Minibinder variants against a gammaproteobacterial aldehyde-activating protein

Target sequence: MKSYYGKCACGNAEYSITLPQDLSCYTPRACDCDFCTSRKVEYLSDSAGRIEIRSVLPLQRLKQGSNQATFLSCPTCATILGVAYITDKVSVGAVNATCLVDKAALQPAISASPKQLTAEEKVARWLMLWSSLKITEHE

Starting binder sequence: MEEIREYARFQRAILIALAEYLKANGASADEVRRIVMKRHRYNRDAALREAKPEDLPEVKQMFQDMADELNALIDAPPN

The site combines the target's Asp46–Gly49 loop, strand residues Arg50, Val92 and Ser132, and a helix bearing Glu120, Ala124, Leu127 and Met128. The 79-residue binder meets it with helices 1 and 2. All structures and outcomes here are computed, not measured. Each variant is compared with the reference, the best design up to that point.

Variant 1. L18F swaps a helix 1 leucine that rests against target Ala124, Leu127 and Met128. Basically, L18F pushes predicted binding downward. The variant has no reliable placement on the target, possibly because the ring is too bulky to sit against that helix. Leu18 stays.

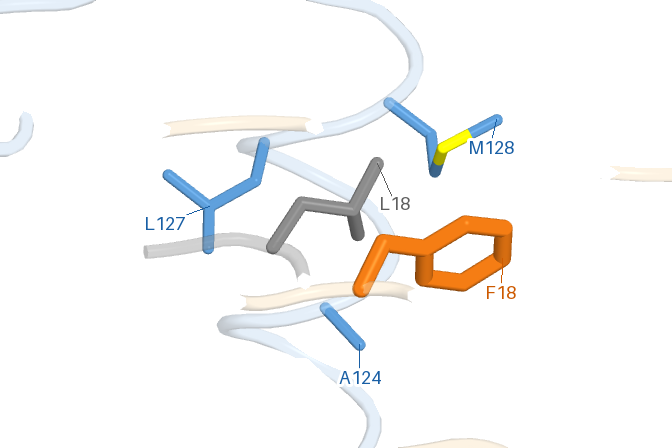
L18F beside target Ala124, Leu127 and Met128, with the old side chain gray, the new one orange and target residues blue. Only one of the repeated predictions is pictured each time, with dashes for its possible hydrogen bonds; the text counts only contacts that most of the models share.

Variant 2. F10E replaces a helix 1 ring that lies against target Ser132. The predicted call on F10E: far better. Glu10 hydrogen-bonds to Ser132 and forms a salt bridge with target Arg50, which also pairs with binder Glu6. An acid probably suits this polar, positive patch better than a ring does. This becomes the reference.

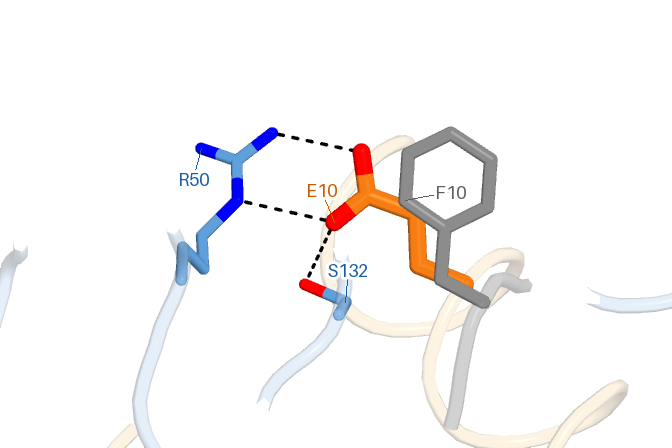
F10E with target Arg50 and Ser132.

Variant 3. A24R lengthens a helix 1 residue that has no stable target contact. With A24R, predicted binding holds steady. Arg24 forms a salt bridge with target Glu120, perhaps too exposed to water to add much. The swap is not kept.

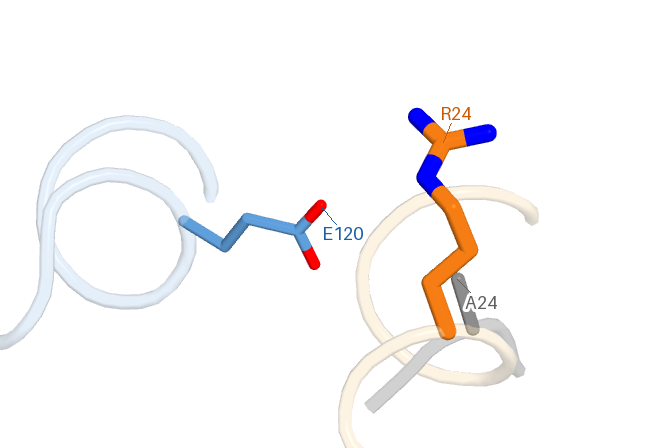
A24R with target Glu120.

Variant 4. I14Q puts an amide where a helix 1 isoleucine touches target Val92 and Ser132. Basically, I14Q pushes modelled binding sharply downward. No dependable binding geometry emerges, and the likely cost is burying a polar group against the valine. Ile14 stays.

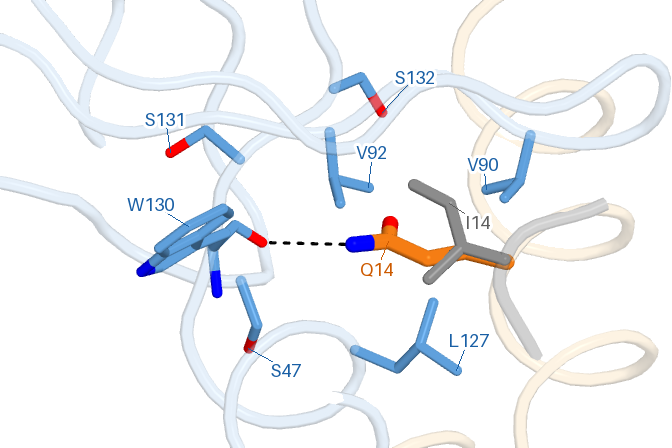
I14Q among target residues including Val92, Leu127 and Ser132.

Variant 5. E10A and R39L come together. Binder Glu10 bonds to target Arg50 and Ser132, while Arg39, on binder helix 2, hydrogen-bonds to the target backbone at Ser47 and Leu127. The computed call on the pair: far worse. The binder's position becomes uncertain. Both swaps remove polar links, so either could be responsible, and neither is kept.

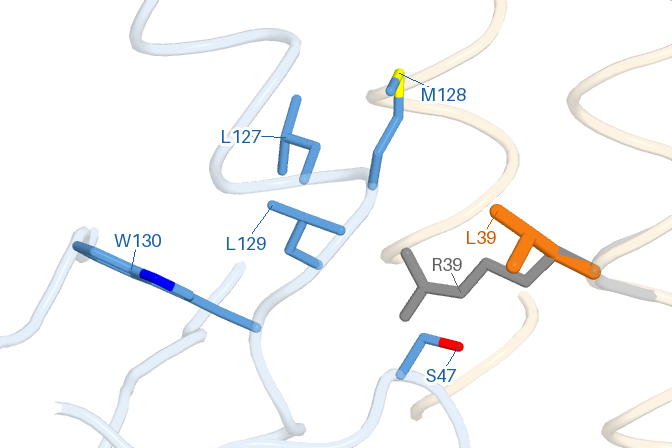
R39L, with the variant laid onto the earlier design's pose, near target Ser47, Leu127 and Met128.

Variant 6. Q11K changes a helix 1 glutamine that only grazes target Ser47, Ala48, Gly49 and Ser132. With Q11K, predicted binding improves greatly. Lys11 hydrogen-bonds to Ser132 and the backbone of Ser47 and Gly49, and lies along Ala48. Its long reach and charged amine probably suit this cluster of oxygens. Binder Arg39 also shifts its backbone bonding to target Met128. This is the new reference.

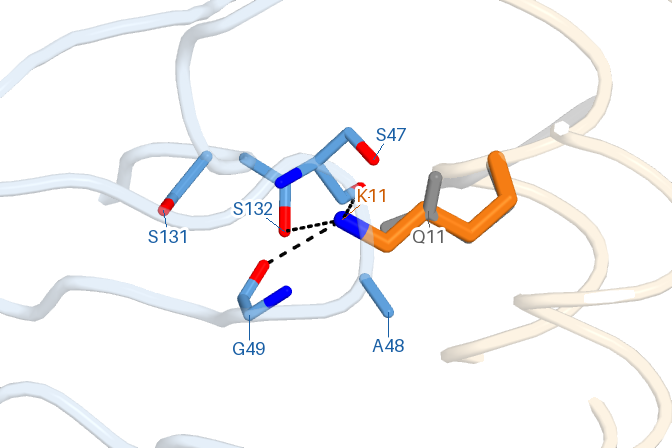
Q11K with target Ser47, Ala48, Gly49 and Ser132.

Variant 7. K11L replaces that lysine, and L22V shortens a helix 1 leucine resting on target Met128. Basically, the pair pushes expected binding far downward. Leu11 only brushes the target loop, Val22 only brushes target Ala124, and binder Tyr21 loses its hydrogen bond to target Tyr85. Leucine cannot make lysine's hydrogen bonds, but lost packing at position 22 may also matter. Both swaps are dropped.

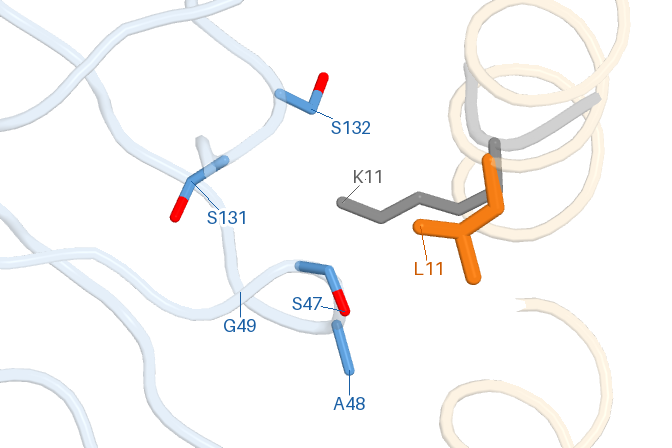
K11L with target Ser47, Ala48, Gly49 and Ser132.

Variant 8. K11Q returns the loop-binding lysine to glutamine, while H40Y changes a helix 2 residue with no lasting target contact. The predicted call: about the same. Gln11 makes only glancing contacts, Tyr40 makes no steady ones, and binder Arg39 regains its bond to the target's Ser47 backbone. The contacts do not clearly explain why losing the lysine is tolerated here. The reference stands.

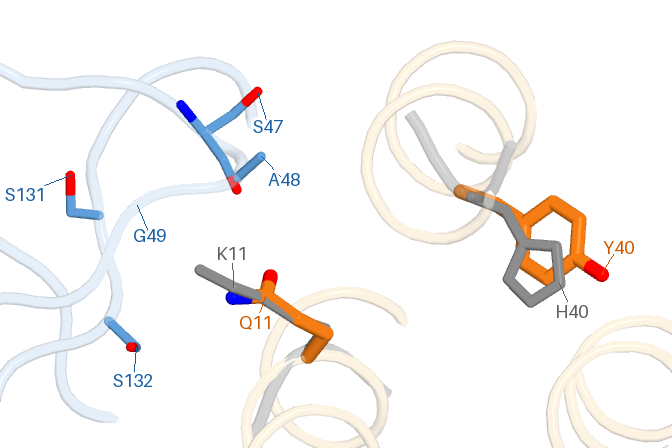
K11Q and H40Y, with target Ser47, Ala48, Gly49 and Ser132.

Variant 9. Y21V and N25M both alter helix 1. Binder Tyr21 hydrogen-bonds to target Tyr85 and touches Glu120, Val123 and Leu127, while binder Asn25 hardly reaches Glu120. With these swaps, modelled binding improves. Val21 settles against target Ala124, and Met25 lies along target Glu120 and Glu121. Nonpolar packing along this helix may outweigh the lost hydrogen bond, though neither swap can be credited alone. Both enter the reference.

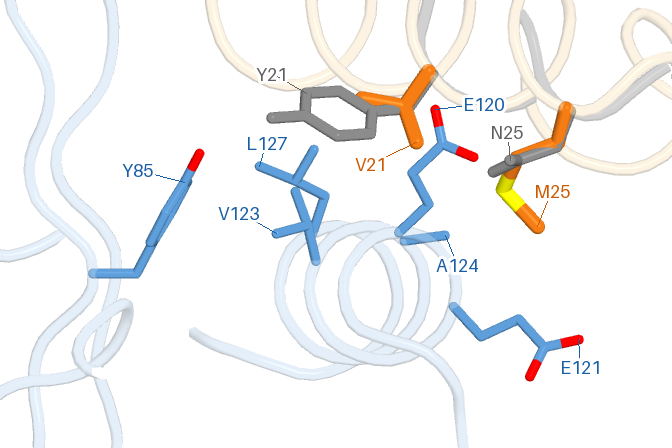
Y21V and N25M among target residues including Tyr85, Glu120, Glu121 and Ala124.

Variant 10. A24E puts an acid where the binder's alanine skims target Glu120. Basically, A24E leaves predicted binding about where it is. Glu24 sits near Glu120 despite their like charges. As neither charge matters much at this position, water probably screens it. Ala24 stays.

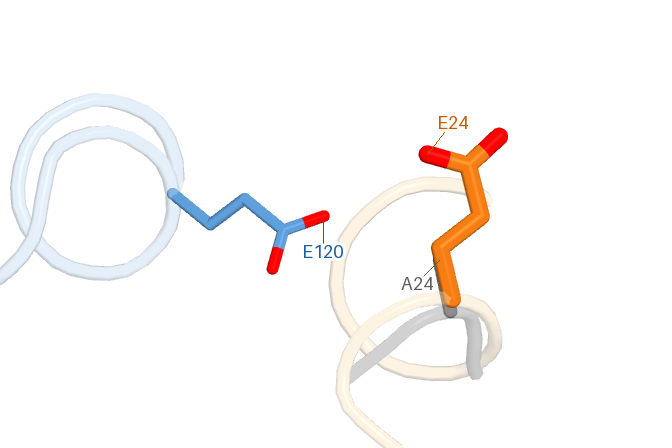
A24E with target Glu120.

Variant 11. A46V enlarges a helix 2 alanine in faint contact with target Met1, Pro20 and Ala48. The computed call on A46V: no real difference. Val46 fits against Met1 and Pro20, but these loop residues may be too mobile to reward extra packing. The swap is not kept.

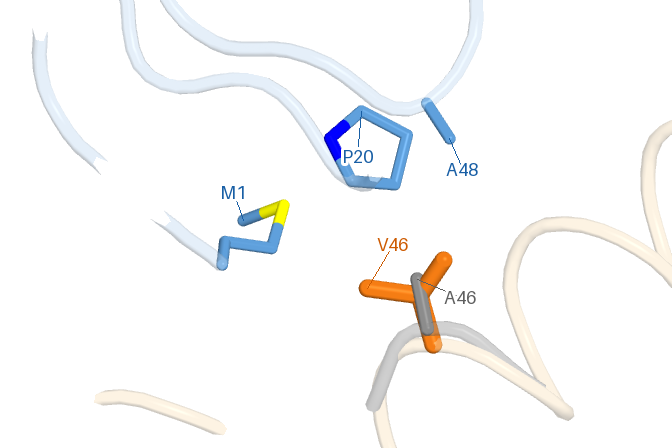
A46V with target Met1, Pro20 and Ala48.

Variant 12. V32I on helix 2 and M62I on helix 3 change residues without steady target contacts. With both swaps, expected binding holds steady. Neither isoleucine engages the target, which probably explains the result. The reference is unchanged.

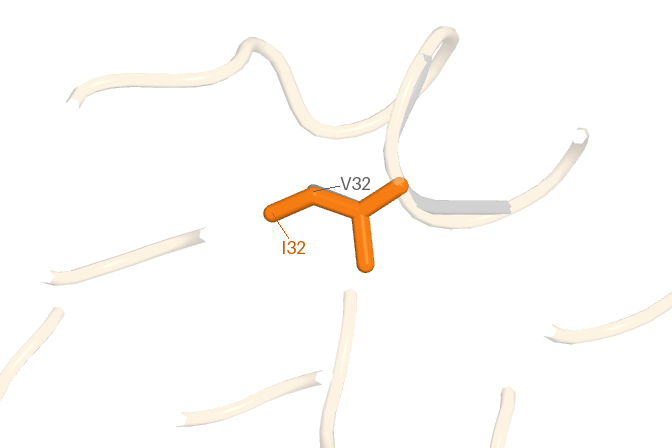
V32I, with no target residue close enough to draw.

Variant 13. Y7F removes the hydroxyl from a helix 1 tyrosine that touches target Ala48 and Arg50 and hydrogen-bonds to the Ala48 backbone. Basically, Y7F moves predicted binding neither way. Phe7 keeps the packing without the bond, and binder Lys11 loses its bond to target Ser132. The hydroxyl appears dispensable, though Tyr7 stays.

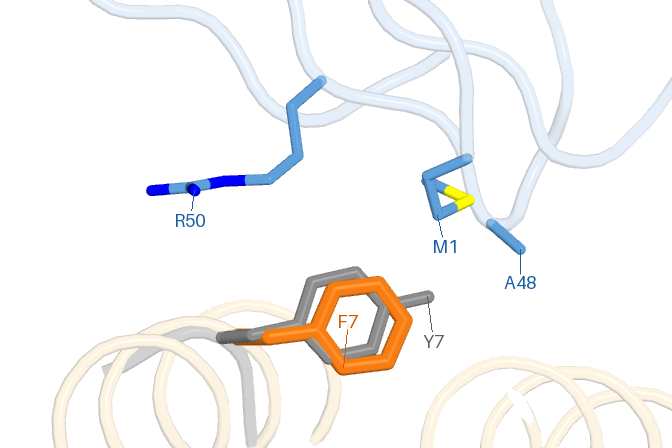
Y7F with target Met1, Ala48 and Arg50.

Variant 14. L22M replaces the binder leucine lying against target Met128. The modelled call on L22M: essentially no change. Met22 keeps that contact, suggesting that either nonpolar chain has enough reach. Leu22 stays.

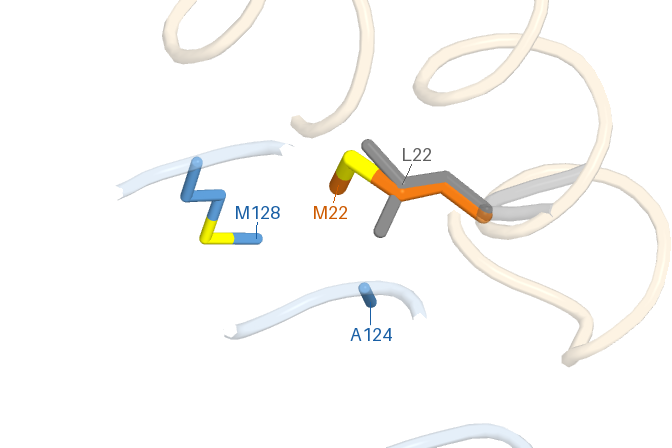
L22M with target Ala124 and Met128.

Variant 15. I14F puts a ring where the binder's isoleucine meets target Val92 and Ser132. With I14F, predicted binding weakens greatly. Phe14 keeps those contacts and adds target Val90 and Ser91, while binder Arg39 stops packing against target Met128. The ring may wedge the surfaces apart, so together with I14Q this suggests that both size and polarity matter here. The swap is dropped.

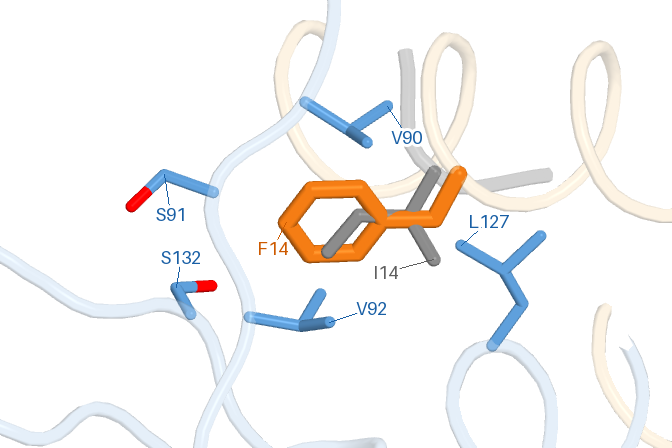
I14F with target Val90, Ser91, Val92, Leu127 and Ser132.

Variant 16. K11Q, now alone, replaces the lysine bonded to target Ser47, Gly49 and Ser132. Basically, K11Q pushes computed binding steeply downward. Gln11 retains only the Ser47 backbone bond, supporting the idea that lysine bridges loop and strand better. Variant 8 tolerates this swap but differs at binder positions 21, 25 and 40, so the cost seems to depend on context. Lys11 stays.

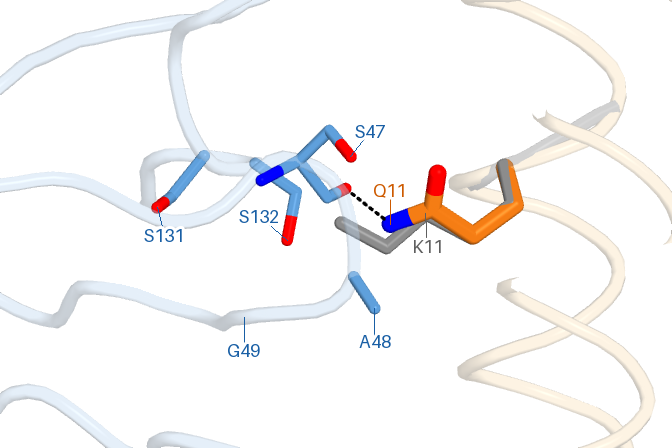
K11Q with target Ser47, Ala48, Gly49 and Ser132.

The best design overall is variant 9, carrying F10E, Q11K, Y21V and N25M. Its interface is modelled with confidence, and it is predicted to bind far better than the start.

Final binder sequence: MEEIREYAREKRAILIALAEVLKAMGASADEVRRIVMKRHRYNRDAALREAKPEDLPEVKQMFQDMADELNALIDAPPN

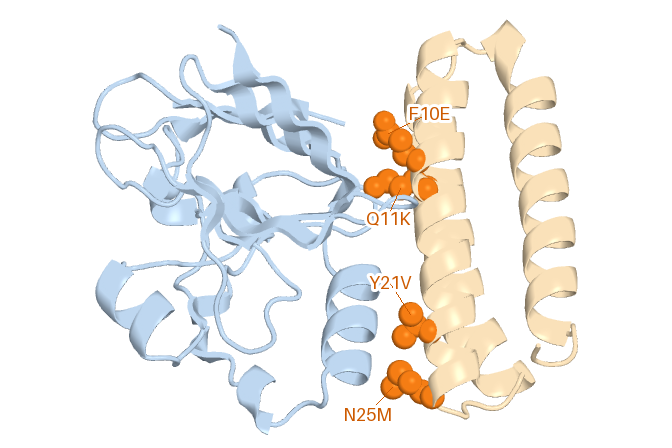
The final complex, with the target pale blue, the binder pale orange and side chains that differ from the start as orange spheres.

Against this target, the predictions favor a helix 1 with a charged patch followed by a nonpolar face. They favor glutamate at binder position 10, facing target Arg50, and lysine at 11, linking the target's Ser47–Gly49 backbone to Ser132. Medium aliphatic side chains are preferred at 14 and 18, against target Val92 and the Ala124–Met128 stretch respectively. Further along the binder, Val21 and Met25 are favored as a pair, with leucine or methionine at 22. Tyrosine or phenylalanine serves at 7. On helix 2, Ile35 and Arg39 meet target Met128, Tyr42 meets target Asp46, and Glu50 meets target Met1, though none is tested alone.

The predictions disfavor phenylalanine at binder positions 14 and 18, glutamine at 14 and usually at 11, and the pairs E10A with R39L and K11L with L22V. They show no clear benefit from a charge at 24 or extra packing at 46.